Client: The target is lactoylglutathione lyase from Bacteroides, or possibly one domain of it.

Target sequence: MLENARFHHIGFAVNDIEKVKPEYVAGGYVVSETVIEPIQKVYVAYACREGFPTVELLQPLDETSPIVKILAKNGPTPYHICYAVDDIDEAMQELRARKFMPLAKPIPGHGLDDALMVFMFKKNVGLVQLAQIKE

Starting minibinder: MSRKKKIRLLKILKGLNQEKLARLDGLEAVAVRHVINSTAHEIKELQNGEDELVPDKDVKDVQERLQFFMELIKNQKVKKRTKKKLDKVKKELQ

Here is the predicted structure of the unmutated complex.
């Protein structure tokens, strides 16, 4: 499944990105500027460290954000993995064959230089995100 | 196909997921809220567009998402109401 995909990031929901950034910096990560994803209703920042998985920090934009309920119940938590793919339509077809459903059409992710992104969902598996990033 | 037909299908998809959200938490609530937000955005884009037609693939994709979320619903009143809305869209062709 997704034979040519590459790991991109772990999506990690937090209450306040600015309060969390210093902990990642102290851990040797370089953390990006925080940007708004208005369609997804989140703020995002990317924490990167060579040899370690990239962490996407996500904060709710407002009460309509998809992550409000899981933060209220669980506190800060990882909730998805994103894979980089060369062709998002081909990757979506592969996951549809595995009974994942895209939640929407792909949209540009501003925090990833407008790379097309889509969430795929399968009951009892959870969320997988695809980002179209060519090598 | 008609842009107006796609908008009506998206509104049905959004409404269906809004009804589900009240009883969900965890990752299902994340998915459902994402659908609500994304369909609201897509409706707004279509309402601001000038083309009378959209690709047939786009309408089929919305119909597949509708079918997926319809099959996850156990509430028969919600299923009946949604089916009635879909039948009305079919009858009002164009």
């Amino acid at each position: 499944m997704l034979e040519n995909a590459r790991f991109h990031h772990i999506g990690f929901a937090v209450n306040d990105i600015e309060k969390v950034k210093p902990e990642y910096v102290a851990g040797g990560y370089v953390v990006s500027e925080t940007v708004i994803e208005p369609i997804q209703k989140v703020y995002v920042a990317y924490a990167c460290r060579e040899g370690f998985p990239t962490v996407e920090l996500l904060q709710p934009l407002d009460e309509t954000s998809p992550i409000v309920k899981i933060l209220a119940k669980n506190g800060p938590t990882p909730y998805h993995i994103c894979y980089a793919v060369d062709d998002i339509d081909e990757a979506m077809q592969e996951l549809r064959a595995r009974k994942f459903m895209p939640l929407a059409k792909p949209i540009p992710g501003h925090g990833l230089d407008d790379a097309l992104m889509v969430f795929m969902f399968k009951k009892n598996v959870g969320l997988v995100q695809l980002a179209q990033i060519k090598e | 196909m008609s842009r107006k037909k796609k908008i009506r299908l998206l509104k049905i998809l959004k409404g269906l997921n809004q009804e589900k959200l009240a009883r969900l938490d965890g990752l299902e609530a994340v998915a459902v809220r994402h659908v609500i937000n994304s369909t609201a955005h897509e409706i707004k884009e279509l309402q601001n567009g000038e083309d009378e037609l959209v690709p047939d693939k786009d309408v089929k994709d919305v119909q597949e998402r509708l079918q997926f979320f319809m099959e996850l619903i156990k509430n028969q009143k919600v299923k009946k109401r949604t089916k009635k809305k879909l039948d009305k869209v079919k009858k009002e062709l164009q």

What is the site like?

Consultant: The binder's second helix lies across a largely hydrophobic patch, including target P66, I70, Y79, L103, F119, F121 and L127. The preceding loop meets target K69 and K73, while the third helix reaches target R96 and M101. Every structure and effect on binding discussed here is computed rather than measured.

Client: With that as the parent sequence, what does R65->Y do?

Consultant: Binder R65, in the third helix, rests against target M101 and A104. The mutant is predicted to bind worse. Tyrosine keeps M101 and hydrogen-bonds to the target's P102 backbone, but binder F68 leaves target F121, a loss that may outweigh the new contacts.

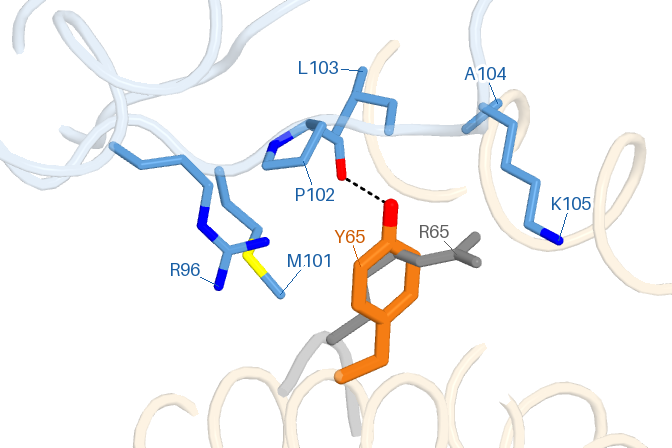
R65->Y, with the old side chain gray, the new one orange, and target residues including M101, P102 and A104 blue. Throughout, dashed lines are the polar contacts of just the one model drawn; the description keeps to bonds found in a majority of the models.

Client: And E45->G?

Consultant: Binder E45, in the second helix, only grazes target K105. Predicted binding is essentially unchanged. Glycine makes no lasting contact, suggesting this glutamate contributes little.

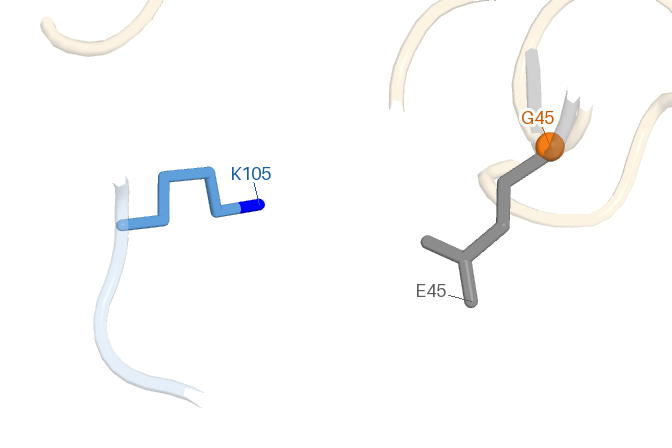
E45->G beside target K105.

Client: What about L27->W?

Consultant: Binder L27, early in the second helix, leans on target Y79. This mutation is computed to be unfavorable. Tryptophan touches both I70 and Y79 on the target, so lost contacts are not the explanation; its bulky rings may fit awkwardly.

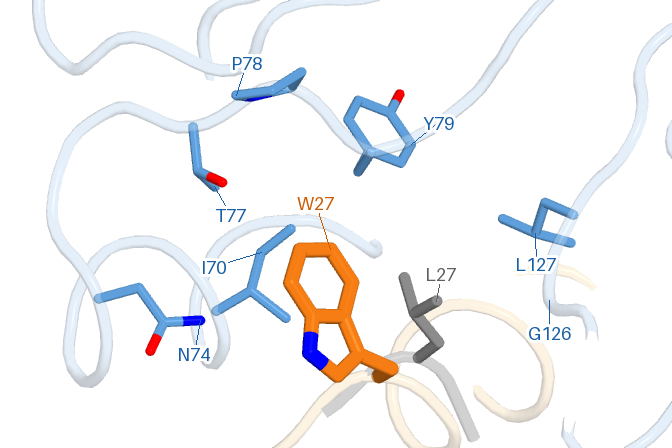
L27->W near target I70 and Y79.

Client: And L27->A?

Consultant: This trims the same leucine lying against target Y79. The mutant is predicted to bind about as well as the parent sequence. Alanine merely brushes target I70, F121, G126 and L127, so leucine's packing appears dispensable.

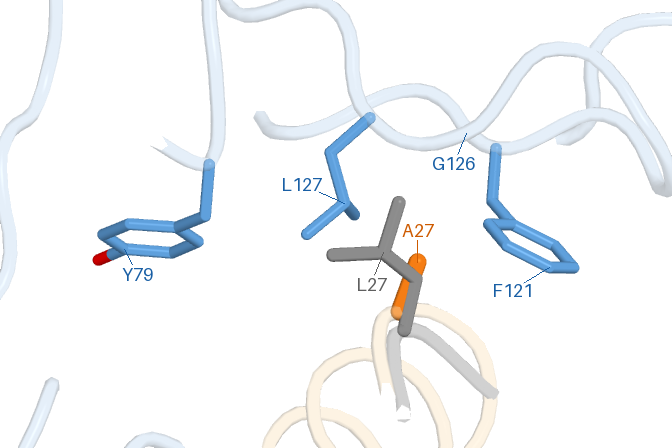
L27->A with target Y79, F121 and L127.

Client: How does H41->F fare?

Consultant: Binder H41, in the second helix, sits against target I39. With phenylalanine, the design is predicted to bind worse. The I39 contact survives, but binder R65 and F68 lose target M101 and F121, respectively. The nonpolar ring may shift how the binder sits.

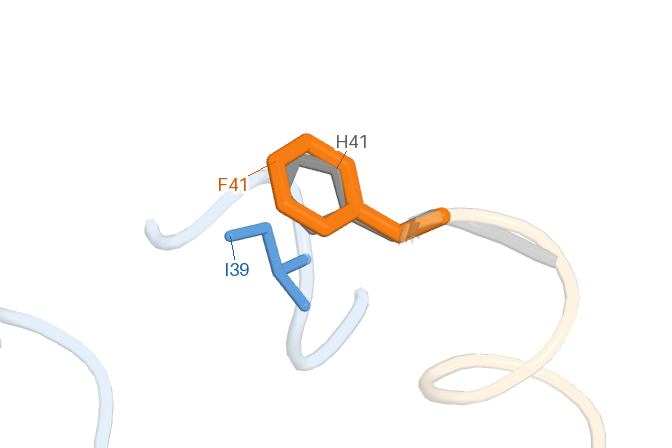
H41->F next to target I39.

Client: What happens with G26->E?

Consultant: Binder G26, in the loop before the second helix, scarcely meets target I70. The mutation is computed to be strongly unfavorable. Glutamate contacts target I70 and K73 and hydrogen-bonds to N74, but binder D25 loses its salt bridge to K73, and binder L27 leaves target Y79. The loop probably depends on glycine's small size or backbone freedom.

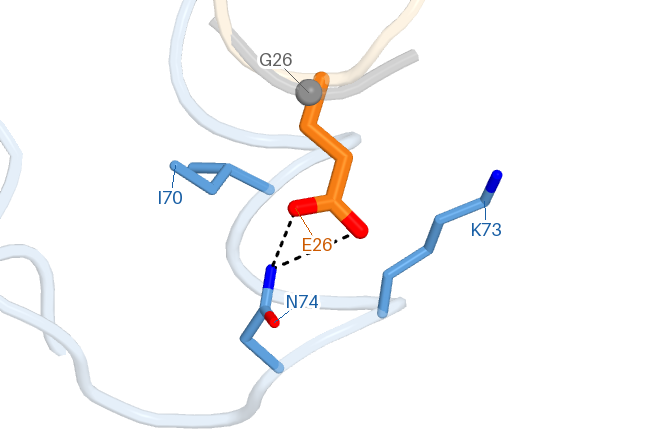
G26->E among target I70, K73 and N74.

Client: And H34->M?

Consultant: Binder H34, in the second helix, nestles against target P66, L103 and F119. This mutant is predicted to bind better and becomes the parent sequence. Methionine keeps those partners and adds packing and a backbone hydrogen bond with target Q40. Binder S38 also bonds to Q40, and binder F69 reaches target L103. A flexible, nonpolar chain plausibly suits this greasy patch better than a polar ring.

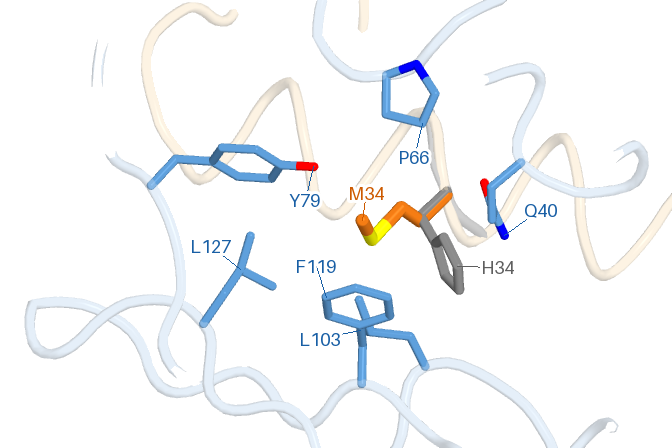
H34->M with target Q40, P66, L103 and F119.

Client: What does N37->Q do?

Consultant: Binder N37, a turn further along, hydrogen-bonds to the target's T64 backbone. Lengthening it is computed to be unfavorable. Glutamine keeps that bond and reaches target K41, while binder R33 gains bonds to the target backbone. However, binder M34 loses its hold on target Q40, which may matter more.

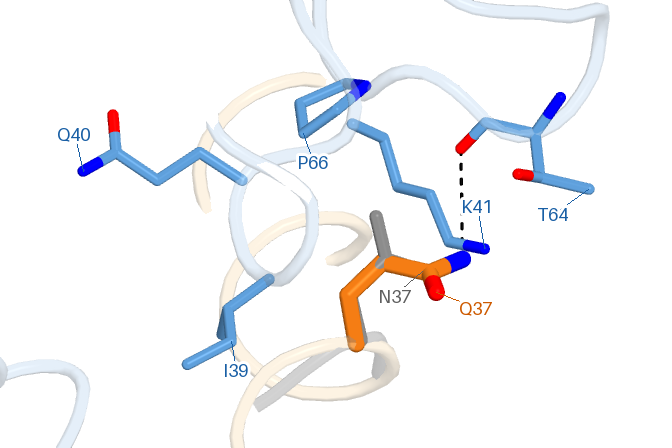
N37->Q near target Q40, K41 and T64.

Client: How about L72->Q?

Consultant: Binder L72, in the third helix, touches target K123. The mutation is computed to be neutral. Glutamine finds no stable partner, so that contact seems expendable.

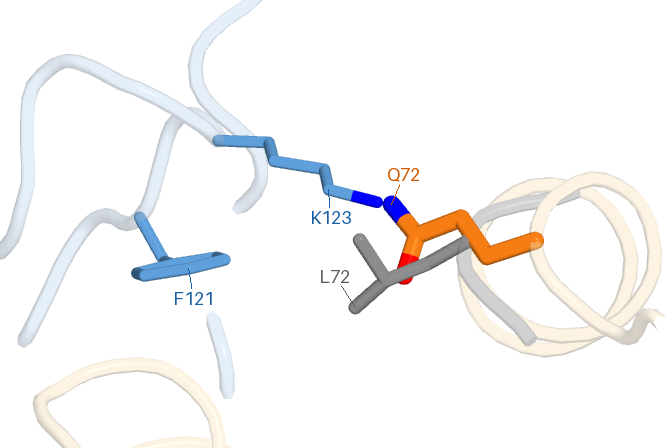
L72->Q beside target F121 and K123.

Client: And R65->D?

Consultant: In the current parent sequence, binder R65 lies along target M101, L103 and A104. The mutant is predicted to bind worse. Aspartate makes no steady contact, and binder D61 and F68 lose target R96 and F121, respectively. Taken with the tyrosine result, this suggests arginine's flexible reach or positive charge helps seat the third helix.

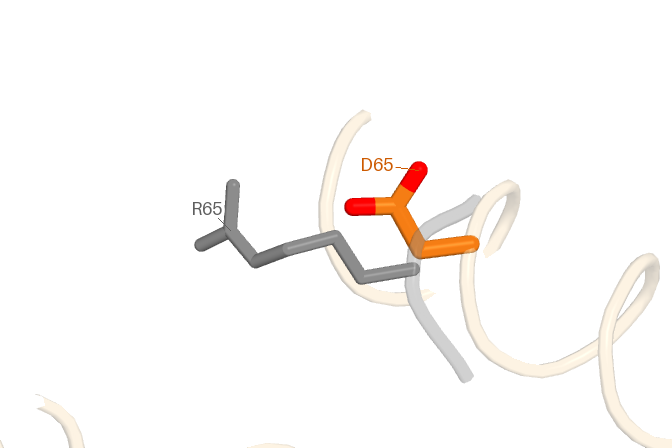
R65->D, with the old binder overlaid on the new pose.

Client: What of E64->Y?

Consultant: Binder E64, also in the third helix, forms a salt bridge with target R96. Predicted binding stays about level. Tyrosine lies against target R96 and M101, perhaps compensating for the bridge and for packing lost further along the helix.

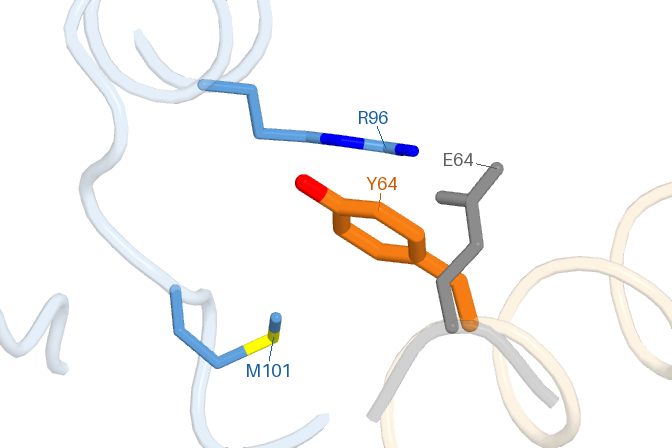
E64->Y with target R96 and M101.

Client: And V30->I?

Consultant: Binder V30, in the second helix, sits among target P66, I70, Y79 and L127. No appreciable change in binding is predicted. Isoleucine keeps the same partners, so the extra methyl group apparently fits without adding much.

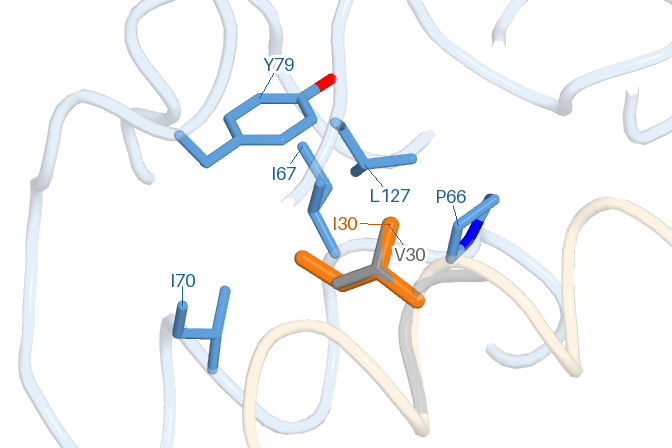
V30->I among target P66, I70, Y79 and L127.

Client: How does L27->Y compare?

Consultant: It replaces the binder leucine touching target Y79, and is computed to be roughly neutral. Tyrosine contacts target I70, Y79 and G126, while binder K57 comes near the like-charged target R96. Position 27 seems to accept a range of sizes short of tryptophan.

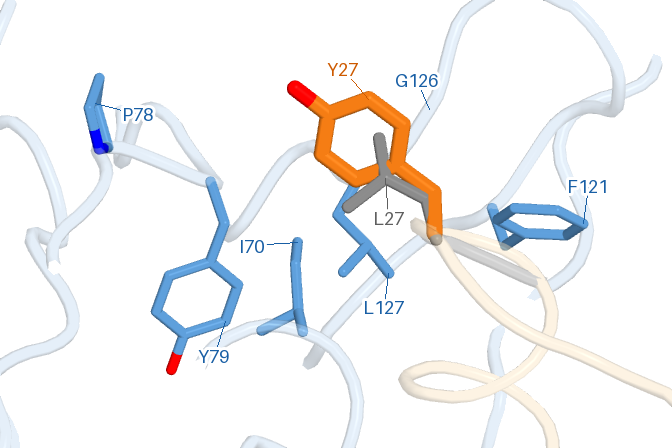
L27->Y near target I70, Y79 and G126.

Client: What about R33->H?

Consultant: Binder R33, in the second helix, rests on target T64 and P66. The mutant is predicted to bind much like the parent sequence. Histidine retains both and hydrogen-bonds to the T64 backbone, so arginine's charge seems unnecessary here.

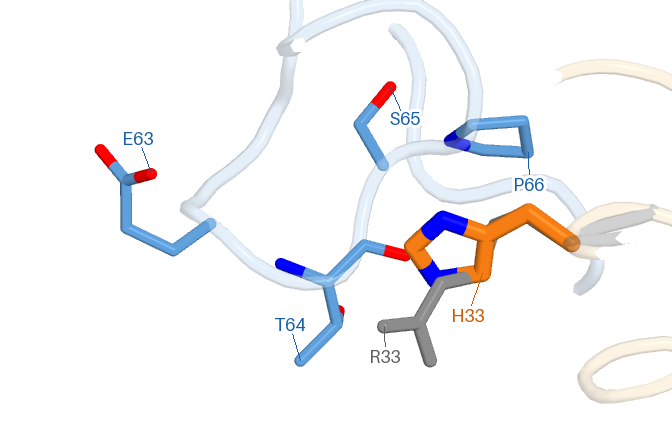
R33->H beside target T64 and P66.

Client: And D61->S?

Consultant: Binder D61, in the third helix, makes a salt bridge with target R96. The mutation is computed to be favorable and joins H34->M in the parent sequence. Serine has no steady target contact. Binder E28 gains packing with target K123, and binder S38 with target A104, but the third helix sheds several contacts and binder K60 approaches the like-charged R96. The binder may settle differently, though the contacts do not clearly explain the gain.

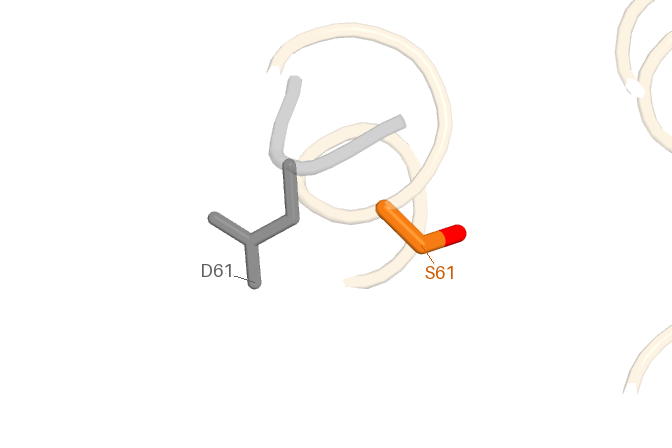
D61->S, with the old binder overlaid on the new pose.

Client: What does M34->Y do?

Consultant: Binder M34 touches target Q40, P66, L103 and F119, with a backbone hydrogen bond to Q40. The tyrosine mutant is predicted to bind worse. The packing partners remain, but that bond disappears, as do those from binder N37 and S38 to Q40. Like histidine, this rigid ring may keep the helix from settling against Q40.

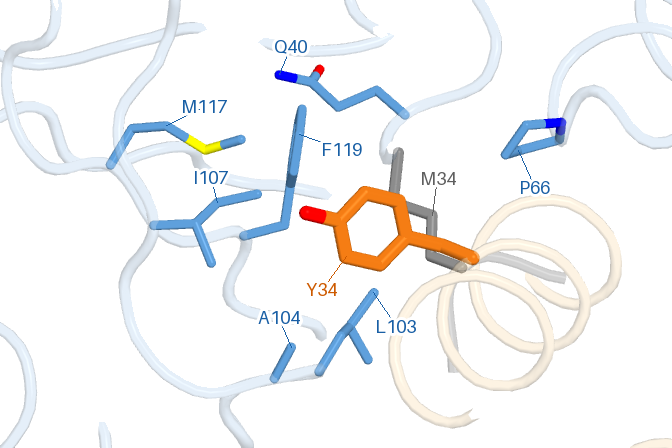
M34->Y with target Q40, P66, L103 and F119.

Client: Which design comes out best overall?

Consultant: The one carrying H34->M and D61->S. It is predicted to bind far better than the starting design, and its modelled interface is confident.

Final sequence: MSRKKKIRLLKILKGLNQEKLARLDGLEAVAVRMVINSTAHEIKELQNGEDELVPDKDVKSVQERLQFFMELIKNQKVKKRTKKKLDKVKKELQ

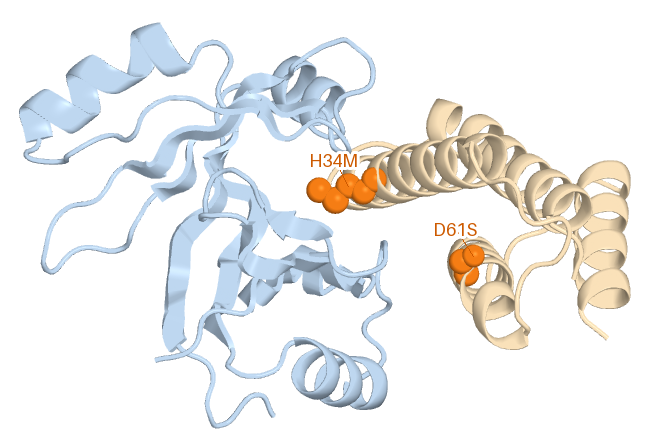
The final complex, with the target pale blue, the binder pale orange, and the side chains from H34->M and D61->S as orange spheres.

Client: So what does this target want from a binder?

Consultant: The predictions favor a helix presenting nonpolar side chains to the hydrophobic patch: valine or isoleucine at binder position 30 and flexible methionine at 34, alongside the untested A31 and V35. Beside them, short polar N37 and S38 hydrogen-bond to target Q40, and H41 meets target I39. They also favor glycine at binder position 26, next to D25's salt bridge with target K73, arginine at 65, and serine over aspartate at 61. Binder positions 33, 45, 64 and 72 tolerate the substitutions tried.

Above all, the predictions argue against glutamate at 26. They also disfavor tryptophan at 27, histidine or tyrosine at 34, glutamine at 37, phenylalanine at 41, and tyrosine or aspartate at 65. An extra contact or salt bridge does not by itself improve predicted binding, so each mutation needs weighing against what changes across the rest of the interface.